The target was an NADPH oxidoreductase from Hexamita inflata, or possibly one domain of that enzyme. The site of interest was a stretch of beta strand with neighbouring loops and helices, and the binder was a nanobody, numbered here sequentially rather than by an antibody scheme.

Target sequence: MKTIVVVFHPNPEQSVRNKILLDEIKKNKNVTIHMVSGPVQDVEAEKKLLNSFDRIVFQHPVYWYNVPAVGKAYMDTMLAKDGFAGKHFKVVNTTGGPKAAYGDASLLKNIWHAIGPYCGAKLEEQFIFFADDAPAAAAQLAAQLAK

Starting nanobody: QVQLVETGGGLVQPGGSLRLSCTASGFTFSDHSMNWVRQAPGKGLEWLSGIFWDGSITYYADSVKGRFTISRDNAKNTLYLQMNSLQPDDTAVYFCAKLPPNIIGSGGYEELLDYWGQGTQVTVSS

The two are predicted to dock like this:
């Protein structure tokens, strides 16, 4: 499945956990990594880009149990009702806290259960890379994106 | 060995135009997104524009959007930057740079650029 990983991070060079994930998934030639650290500069080009992929992965750190501001701005600009029919959505998180701090992680997942279907997309299982997960756990994400 | 060689810089008056070229060797050019960045005197690096490996999608910094046009010719392993309406603030050394395979971005990721040319000087002065 041709996959784009849209990375929402205001300071991507400062995220060790994010880099661990990216280093692992970039090995797959069907995966394109798209770094987004500021406002969308060319909406027409960005729409054309996303439309060329079968799976759109939203990868971001968890800020206040949610997307960073740059991620919200991207979503407000790029998401639309029924605008992603036939596409797959997947969400990939990195956290600053250990798994125990998030309980069953429902607070990180619930908004996407609404967003995916509203956009006409099929939502895949969310991947959460907790601060206390071993670096080797990134291979699980790579295996999921290889499908 | 990866090599990127920029040409086409020079002295131009305000409002003028230049076309920069970047010739690539030592890697499969058509597998990589390519970028233009610049460094003005006494300032840090500024990302200007990027282009997808097949040329189908382009990105521009706000500071150059509408004035600069990035393009590529994969048959010639060459990247281009057409610069129009040049102003004194555009005075800088201009570099072409590549990303690793399958990485692209719309700005703010200069640390991911793995190879750079030596640069070509552009001076905008009356």
């Amino acid at each position: 499945m041709k996959t784009i990983v849209v990375v929402f991070h205001p300071n991507p060079e400062q995220s060790v956990r994010n880099k661990i994930l990216l280093d692992e998934i970039k090995k797959n030639k069907n995966v394109t990594i798209h770094m987004v650290s500021g406002p969308v500069q060319d909406v027409e080009a960005e729409k054309k880009l996303l439309n060329s992929f079968d799976r759109i992965v939203f990868q971001h750190p968890v800020y206040w149990y949610n997307v960073p501001a740059v991620g919200k701005a991207y979503m407000d600009t790029m998401l639309a009702k029924d605008g992603f029919a036939g596409k797959h959505f997947k969400v990939v998180n990195t956290t600053g806290g250990p798994k125990a701090a998030y309980g069953d992680a429902s607070l990180l997942k619930n908004i996407w259960h609404a967003i995916g279907p509203y956009c006409g997309a099929k939502l895949e299982e969310q991947f959460i890379f907790f601060a206390d997960d071993a670096p080797a756990a990134a291979a699980q994400l790579a295996a999921q994106l290889a499908k | 060995q990866v090599q990127l060689v920029e040409t086409g810089g020079g002295l131009v008056q305000p409002g003028g135009s230049l076309r920069l070229s970047c010739t690539a060797s030592g890697f499969t050019f058509s597998d990589h997104s390519m970028n233009w960045v610049r460094q003005a005197p006494g300032k840090g690096l500024e990302w200007l524009s990027g282009i997808f490996w097949d040329g189908s999608i382009t990105y521009y910094a706000d500071s150059v959007k509408g004035r600069f046009t990035i393009s590529r010719d994969n048959a010639k392993n060459t990247l281009y930057l057409q610069m129009n309406s040049l102003q004194p603030d555009d005075t800088a050394v201009y570099f072409c740079a590549k990303l690793p395979p399958n990485i692209i971005g719309s700005g703010g990721y200069e640390e991911l650029l793995d190879y750079w040319g030596q640069g070509t000087q552009v001076t905008v002065s009356s």

Each design was made from the best one so far, called the parent, and compared with it. Every gain, loss and tie below was a computational estimate, as was every structure, and none was measured.

## Design 1: position 108

The first mutation was G to N at position 108, in the binder's CDR3 loop. The starting nanobody could not be placed reliably on the target, so G108 had no known partners. Per the model, binding moved downward. The variant's placement was also uncertain, leaving no contacts to explain the drop.

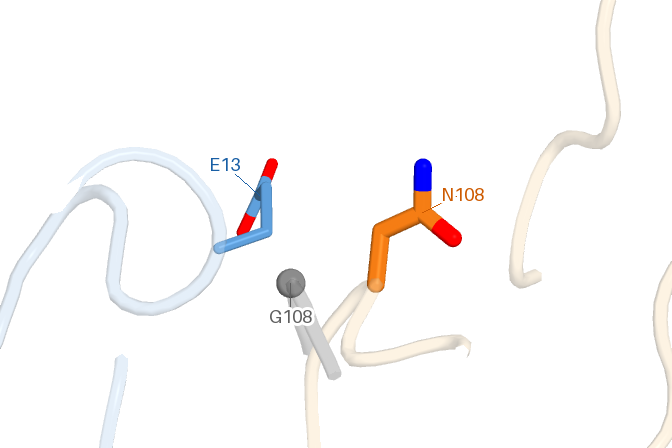
G to N at position 108 near target E13, with the old binder overlaid on the new pose, the old residue gray, the new one orange and the target's residues blue. The close-ups each come from a single predicted structure, whose polar contacts are dashed; the description keeps to bonds found in a majority of the models.

## Design 2: positions 102 and 103

This design combined N to G at position 102 with I to V at position 103, both CDR3 residues with unknown contacts. It was predicted to engage the target less strongly than the parent. No trustworthy pose emerged, and the two effects could not be separated.

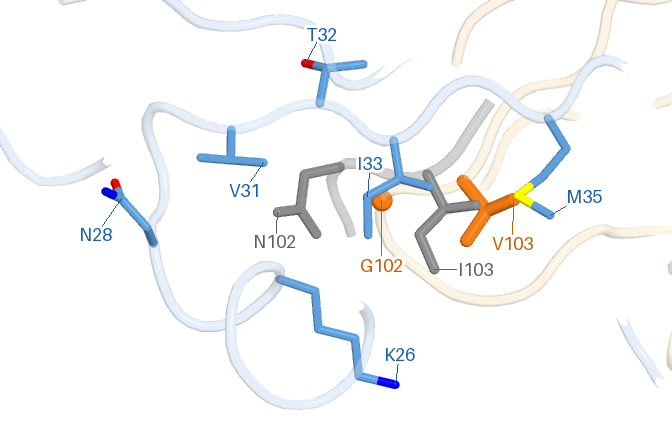
N to G at position 102 and I to V at position 103, with target K26, N28, V31, T32, I33 and M35.

## Design 3: position 102

Next came N to G at position 102 alone, again in the unplaced starting nanobody. With this mutation included, the binder was expected to underperform the parent. Glycine may have made the loop floppier, but there was no dependable pose to check that against.

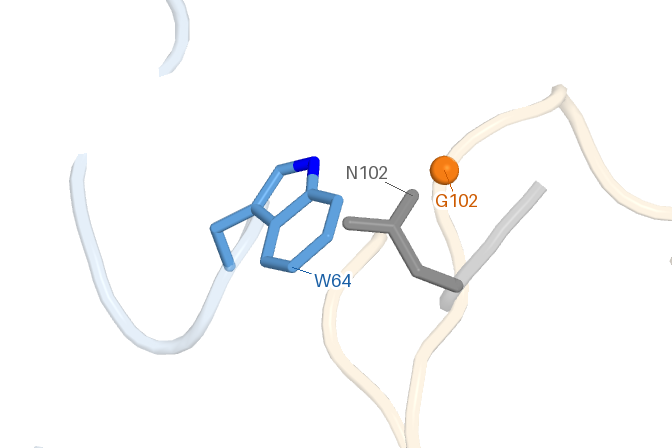
N to G at position 102 near target W64, with the old binder overlaid on the new pose.

## Design 4: position 53

In CDR2, W to V at position 53 replaced a large aromatic residue whose partners were undefined. Predicted engagement faded. The binding geometry stayed unresolved, as did the reason, and the starting nanobody remained the parent.

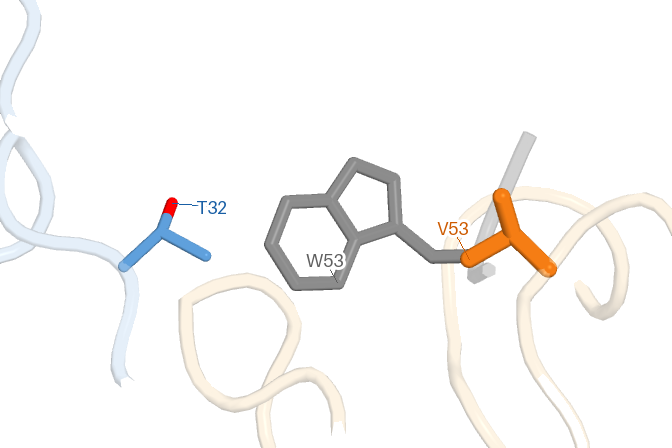
W to V at position 53, beside target T32.

## Design 5: positions 103 and 105

I to Y at position 103 came with G to S at position 105. Neither old residue had assignable contacts. The pair was expected to strengthen the complex, and this design became the parent.

The binder now had an interpretable pose. Its Y103 lay against target K26, I33 and M35, while its S105 grazed target M35. The aromatic ring may have supplied a broader packing surface, and serine may have steadied the loop, but neither mutation was tested alone.

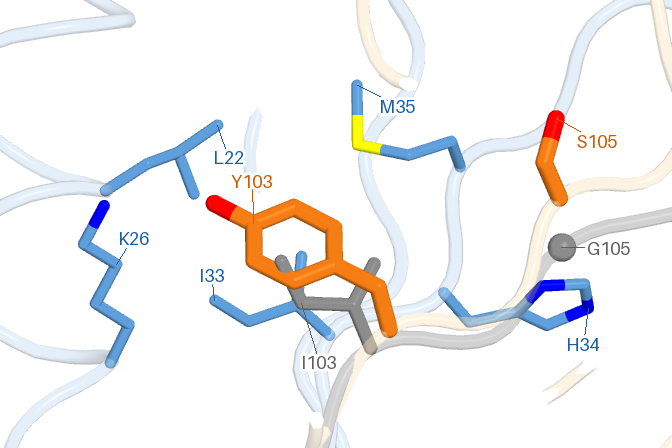
I to Y at position 103 and G to S at position 105, with target L22, K26, I33, H34 and M35.

## Design 6: positions 108 and 110

This design paired G to M at position 108 with E to L at position 110. In the parent, G108 only brushed target S37, and E110 had no consistent partner. Modelled binding moved sharply upward, and both mutations were carried forward.

The binder's M108 nestled against target V36, G38, P39 and V40, and its backbone hydrogen-bonded to those of target S37 and G38. Its L110 made no lasting contact. Elsewhere, the backbone of binder Y60 gained a hydrogen bond to target D42, while binder Y103 left target K26 and binder E111 stopped packing against target E13. Methionine anchoring CDR3 to the target loop was a plausible explanation, although removing the charge at position 110 could also have helped.

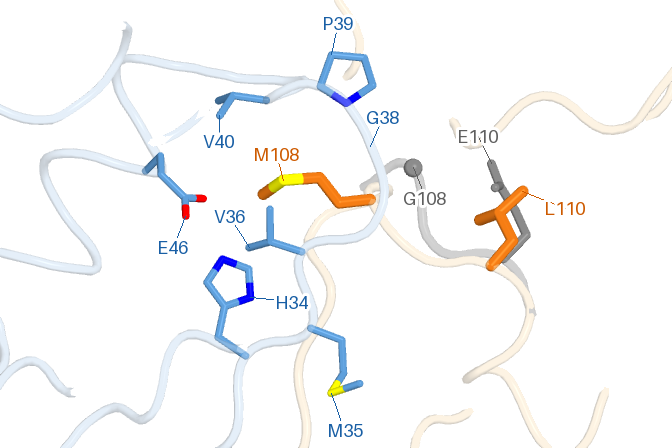
G to M at position 108 and E to L at position 110, with target H34, M35, V36, G38, P39, V40 and E46, and the old binder overlaid on the new pose.

## Design 7: position 105

S to M at position 105 enlarged a residue in light contact with target H34 and M35. This variant engaged the target far less strongly than the parent in the prediction.

The new methionine merely skimmed target H34. Binder I104 lost its backbone hydrogen bond to target M35, and binder W47 and M108 lost contact with target Q41 and V36, respectively. The longer side chain probably lacked room and disturbed the surrounding fit.

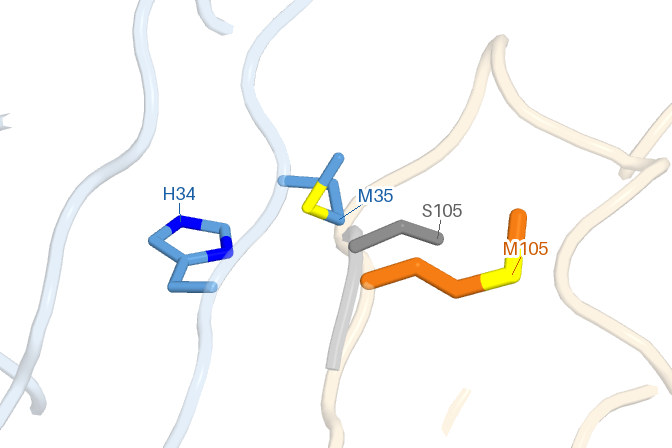
S to M at position 105, beside target H34 and M35.

## Design 8: position 106

S to Q at position 106 changed a residue at the fringe of target H34, Q41 and E46. With glutamine there, the binder was predicted to track the parent closely, and the parent was kept. Binder Q106 rested against target H34, and binder Y59 picked up target D42. The position apparently had room for a longer polar side chain, but the added contact brought no clear benefit.

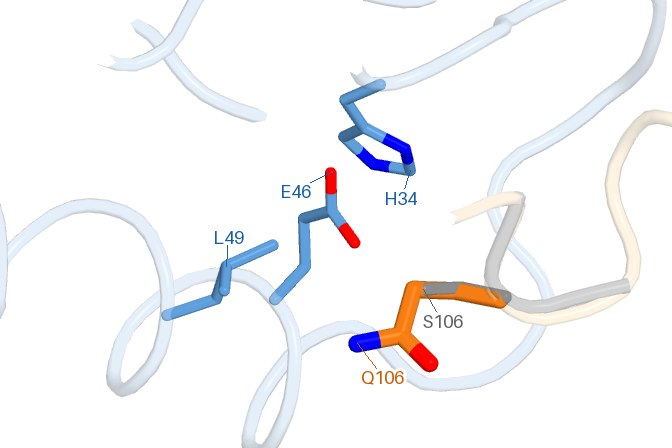
S to Q at position 106, with target H34, E46 and L49.

## Design 9: positions 102 and 109

N to G at position 102 returned alongside Y to F at position 109. The parent's N102 hydrogen-bonded to the backbone of target K26 and N28 and paired backbone to backbone with target I33. Its Y109 lay across target P12, M35 and S37 and hydrogen-bonded to target E13. Computed engagement fell steeply.

Glycine kept the backbone pairing and phenylalanine kept the packing, but the bonds to target K26, N28 and E13 disappeared. Those polar links likely mattered, though each mutation's share was unclear.

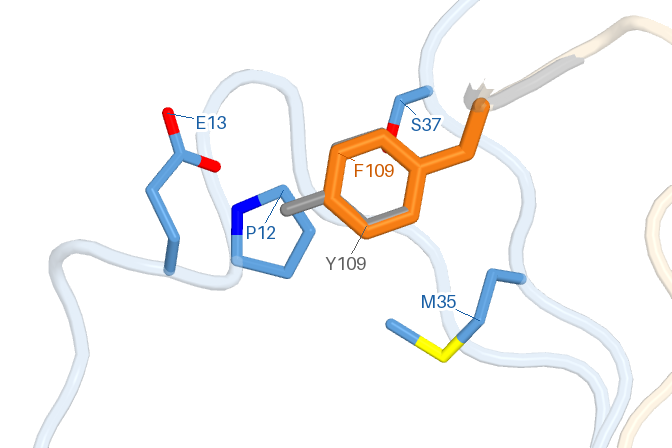
Y to F at position 109, with target P12, E13, M35 and S37.

## Design 10: positions 57 and 109

I to Q at position 57 accompanied Y to V at position 109. The binder's I57, in CDR2, had touched target L49, and its Y109 had met target P12, E13, M35 and S37. The combination was expected to weaken the complex greatly. No reliable pose remained. Making a hydrophobic contact polar and removing an aromatic ring could each have contributed.

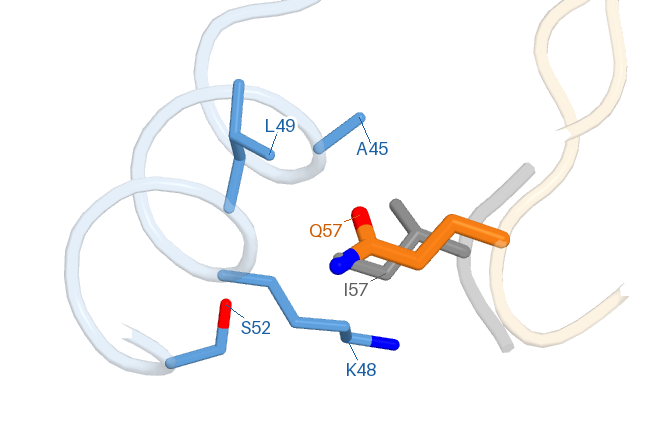
I to Q at position 57, with target A45, K48, L49 and S52.

## Design 11: position 104

I to V at position 104 trimmed a residue that contacted target T32, H34 and L49 and shared backbone hydrogen bonds with target I33 and M35. Per the model, binding moved neither appreciably up nor down, so the parent stayed.

Valine retained target T32, H34 and the bond to I33, but lost L49 and the bond to M35. A similar branched, hydrophobic side chain seemed to preserve enough of the fit.

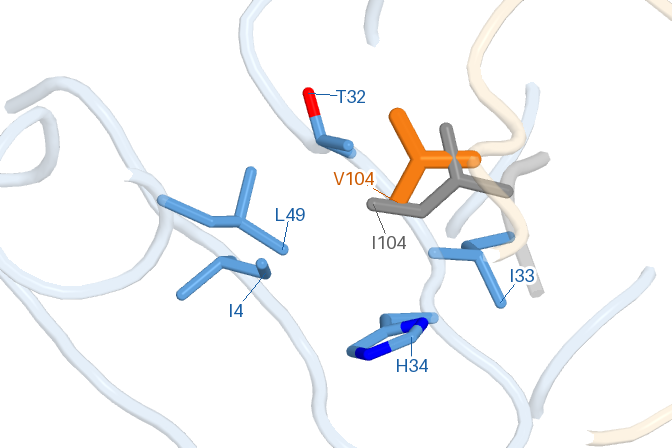
I to V at position 104, with target I4, T32, I33, H34 and L49.

## Design 12: positions 57 and 108

I to V at position 57 was combined with M to S at position 108. The isoleucine had leaned on target L49, and the methionine on target V36, G38, P39 and V40. The variant was predicted to hold the target less strongly than the parent.

Valine still reached target L49. Serine touched target S37 and G38 and hydrogen-bonded to the S37 backbone, but gave up V36, P39 and V40. That lost hydrophobic packing seemed the likelier cause, although the design did not isolate it.

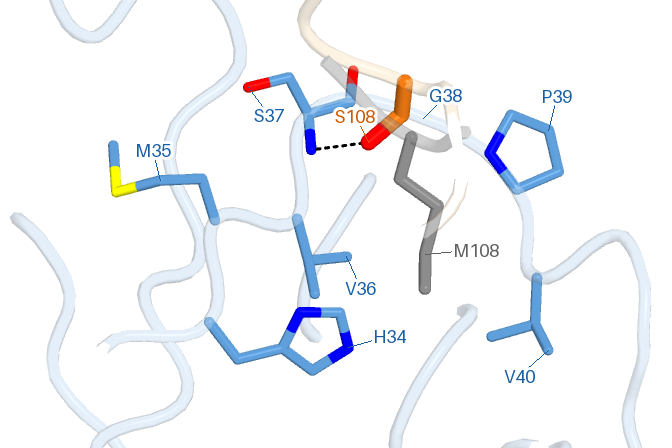
M to S at position 108, with target residues H34 through V40.

## Design 13: positions 57 and 105

Here I to D at position 57 joined S to V at position 105. The old isoleucine sat against target L49, while the serine lightly touched target H34 and M35. With both mutations present, the binder was expected to fall far short of the parent.

It could no longer be placed with confidence. A charge beside leucine may have been unfavourable, and valine may have crowded position 105, as methionine seemed to.

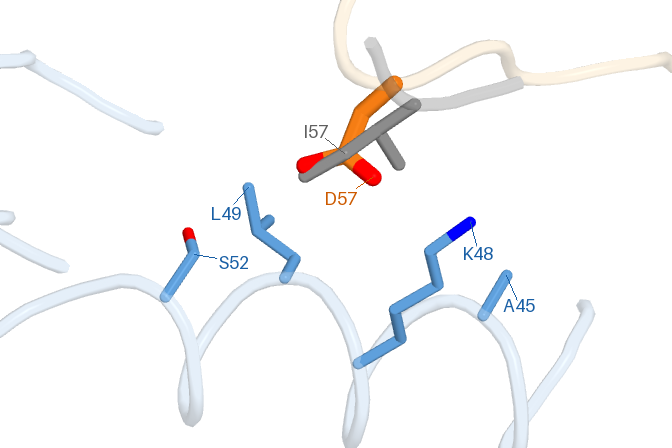
I to D at position 57, with target A45, K48, L49 and S52.

## Design 14: position 59

Y to S at position 59 removed a CDR2 ring that rested on target A45. Predicted engagement intensified, and this design became the parent.

Serine contacted target D42 instead. A small polar residue may have fitted better beside that acidic side chain. Contact alone was an incomplete explanation, since tyrosine had also reached target D42 in design 8 without a clear gain.

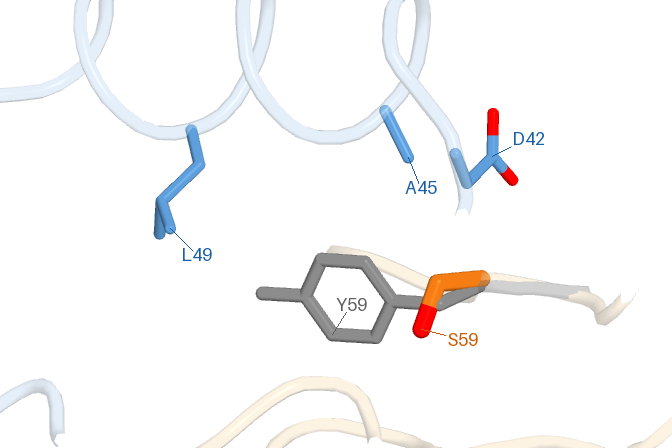
Y to S at position 59, with target D42, A45 and L49.

## Design 15: position 112

L to F at position 112 altered a CDR3 residue lying against target M35. The mutation was expected to weaken the complex severely. Phenylalanine still met target M35, and binder N102 even gained a hydrogen bond to the backbone of target V31. The contacts did not account for the decline.

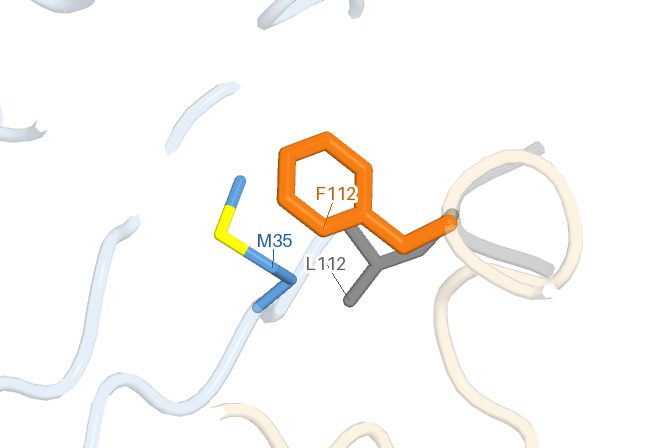
L to F at position 112, beside target M35.

## Design 16: positions 103 and 108

Y to V at position 103 came with M to G at position 108. The tyrosine had covered target I33 and M35, and the methionine had gripped the target stretch from V36 to V40. Relative to the parent, modelled binding moved downward.

Valine kept only target I33, glycine just grazed target E13, and the binder shifted. Its W47, W53 and S59 lost their partners, while its F52, I57 and N102 gained contacts with target H34, A45 and V31, respectively. These apparently could not make up for the lost packing.

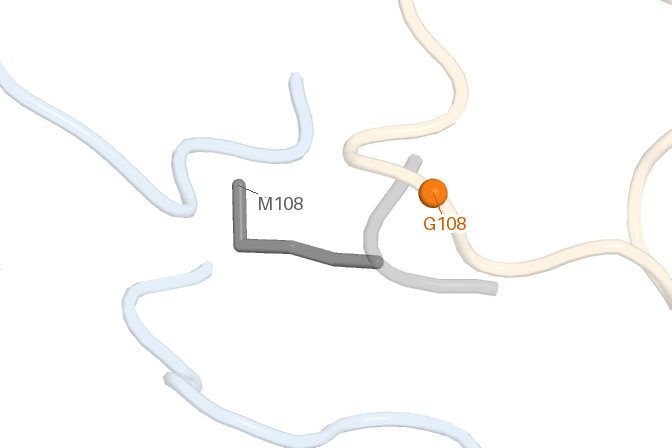
M to G at position 108, with the old binder overlaid on the new pose and no target residue near enough to draw.

## Design 17: positions 53 and 104

W to T at position 53 was paired with I to T at position 104. Both old residues touched target T32, and the isoleucine also met target H34 and L49. In the prediction, the variant engaged the target less strongly than the parent.

Binder T53 had no stable partner. Binder T104 kept the backbone bonds to target I33 and M35 and hydrogen-bonded to target H34, but lost the packing. The binder's S106 gained a backbone bond to target M35, while its M108 gained target Q41 and lost V36 and the backbone bonds to S37 and G38. The new polar links seemed a poor trade for hydrophobic contact and a well-seated loop.

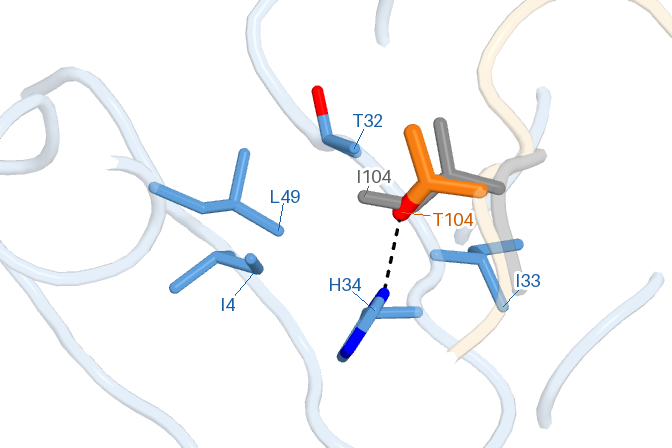
I to T at position 104, with target I4, T32, I33, H34 and L49.

## What the predictions favored

Design 14 was the best overall, ranking far above the start with a moderately confident predicted interface. It carried Y to S at position 59, I to Y at 103, G to S at 105, G to M at 108 and E to L at 110.

Its sequence: QVQLVETGGGLVQPGGSLRLSCTASGFTFSDHSMNWVRQAPGKGLEWLSGIFWDGSITSYADSVKGRFTISRDNAKNTLYLQMNSLQPDDTAVYFCAKLPPNYISSGMYLELLDYWGQGTQVTVSS

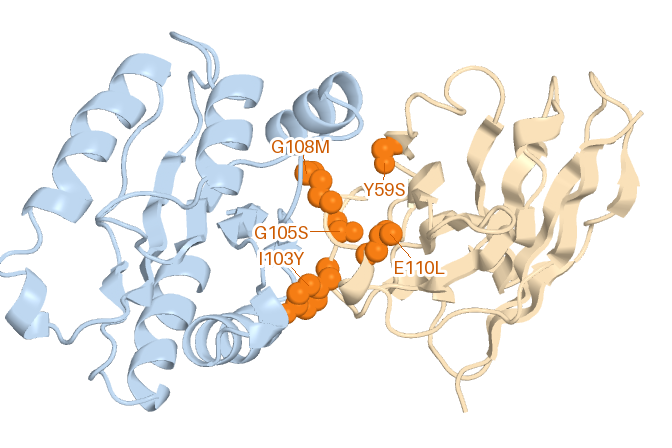
The whole final complex, with the target pale blue, the binder pale orange and side chains that differ from the start as orange spheres.

The predictions favored a CDR3 that paired its backbone with the target strand at I33 and M35, through binder positions 102 and 104, and surrounded that pairing with close packing. This meant asparagine at 102, tyrosine at 103, and isoleucine or valine at 104. Further along, they favored methionine at 108 against target V36 to V40, tyrosine at 109 with its hydroxyl available to target E13, and leucine at 112 against target M35.

Outside CDR3, the favored binder had tryptophan at 53 on target T32, a hydrophobic residue at 57 joining F52 on target L49, and a small serine at 59 beside target D42. Its framework contributed too, though it was never varied: W47 met target Q41, and Y60 and K65 held target D42 through a backbone hydrogen bond and a salt bridge, respectively.

The clearest things to avoid were extra bulk at binder position 105 and phenylalanine at 112. Paired mutations also argued, less directly, against polar or charged residues at 57, short ones at 108, and stripping the hydrogen-bonding groups from 102 and 109.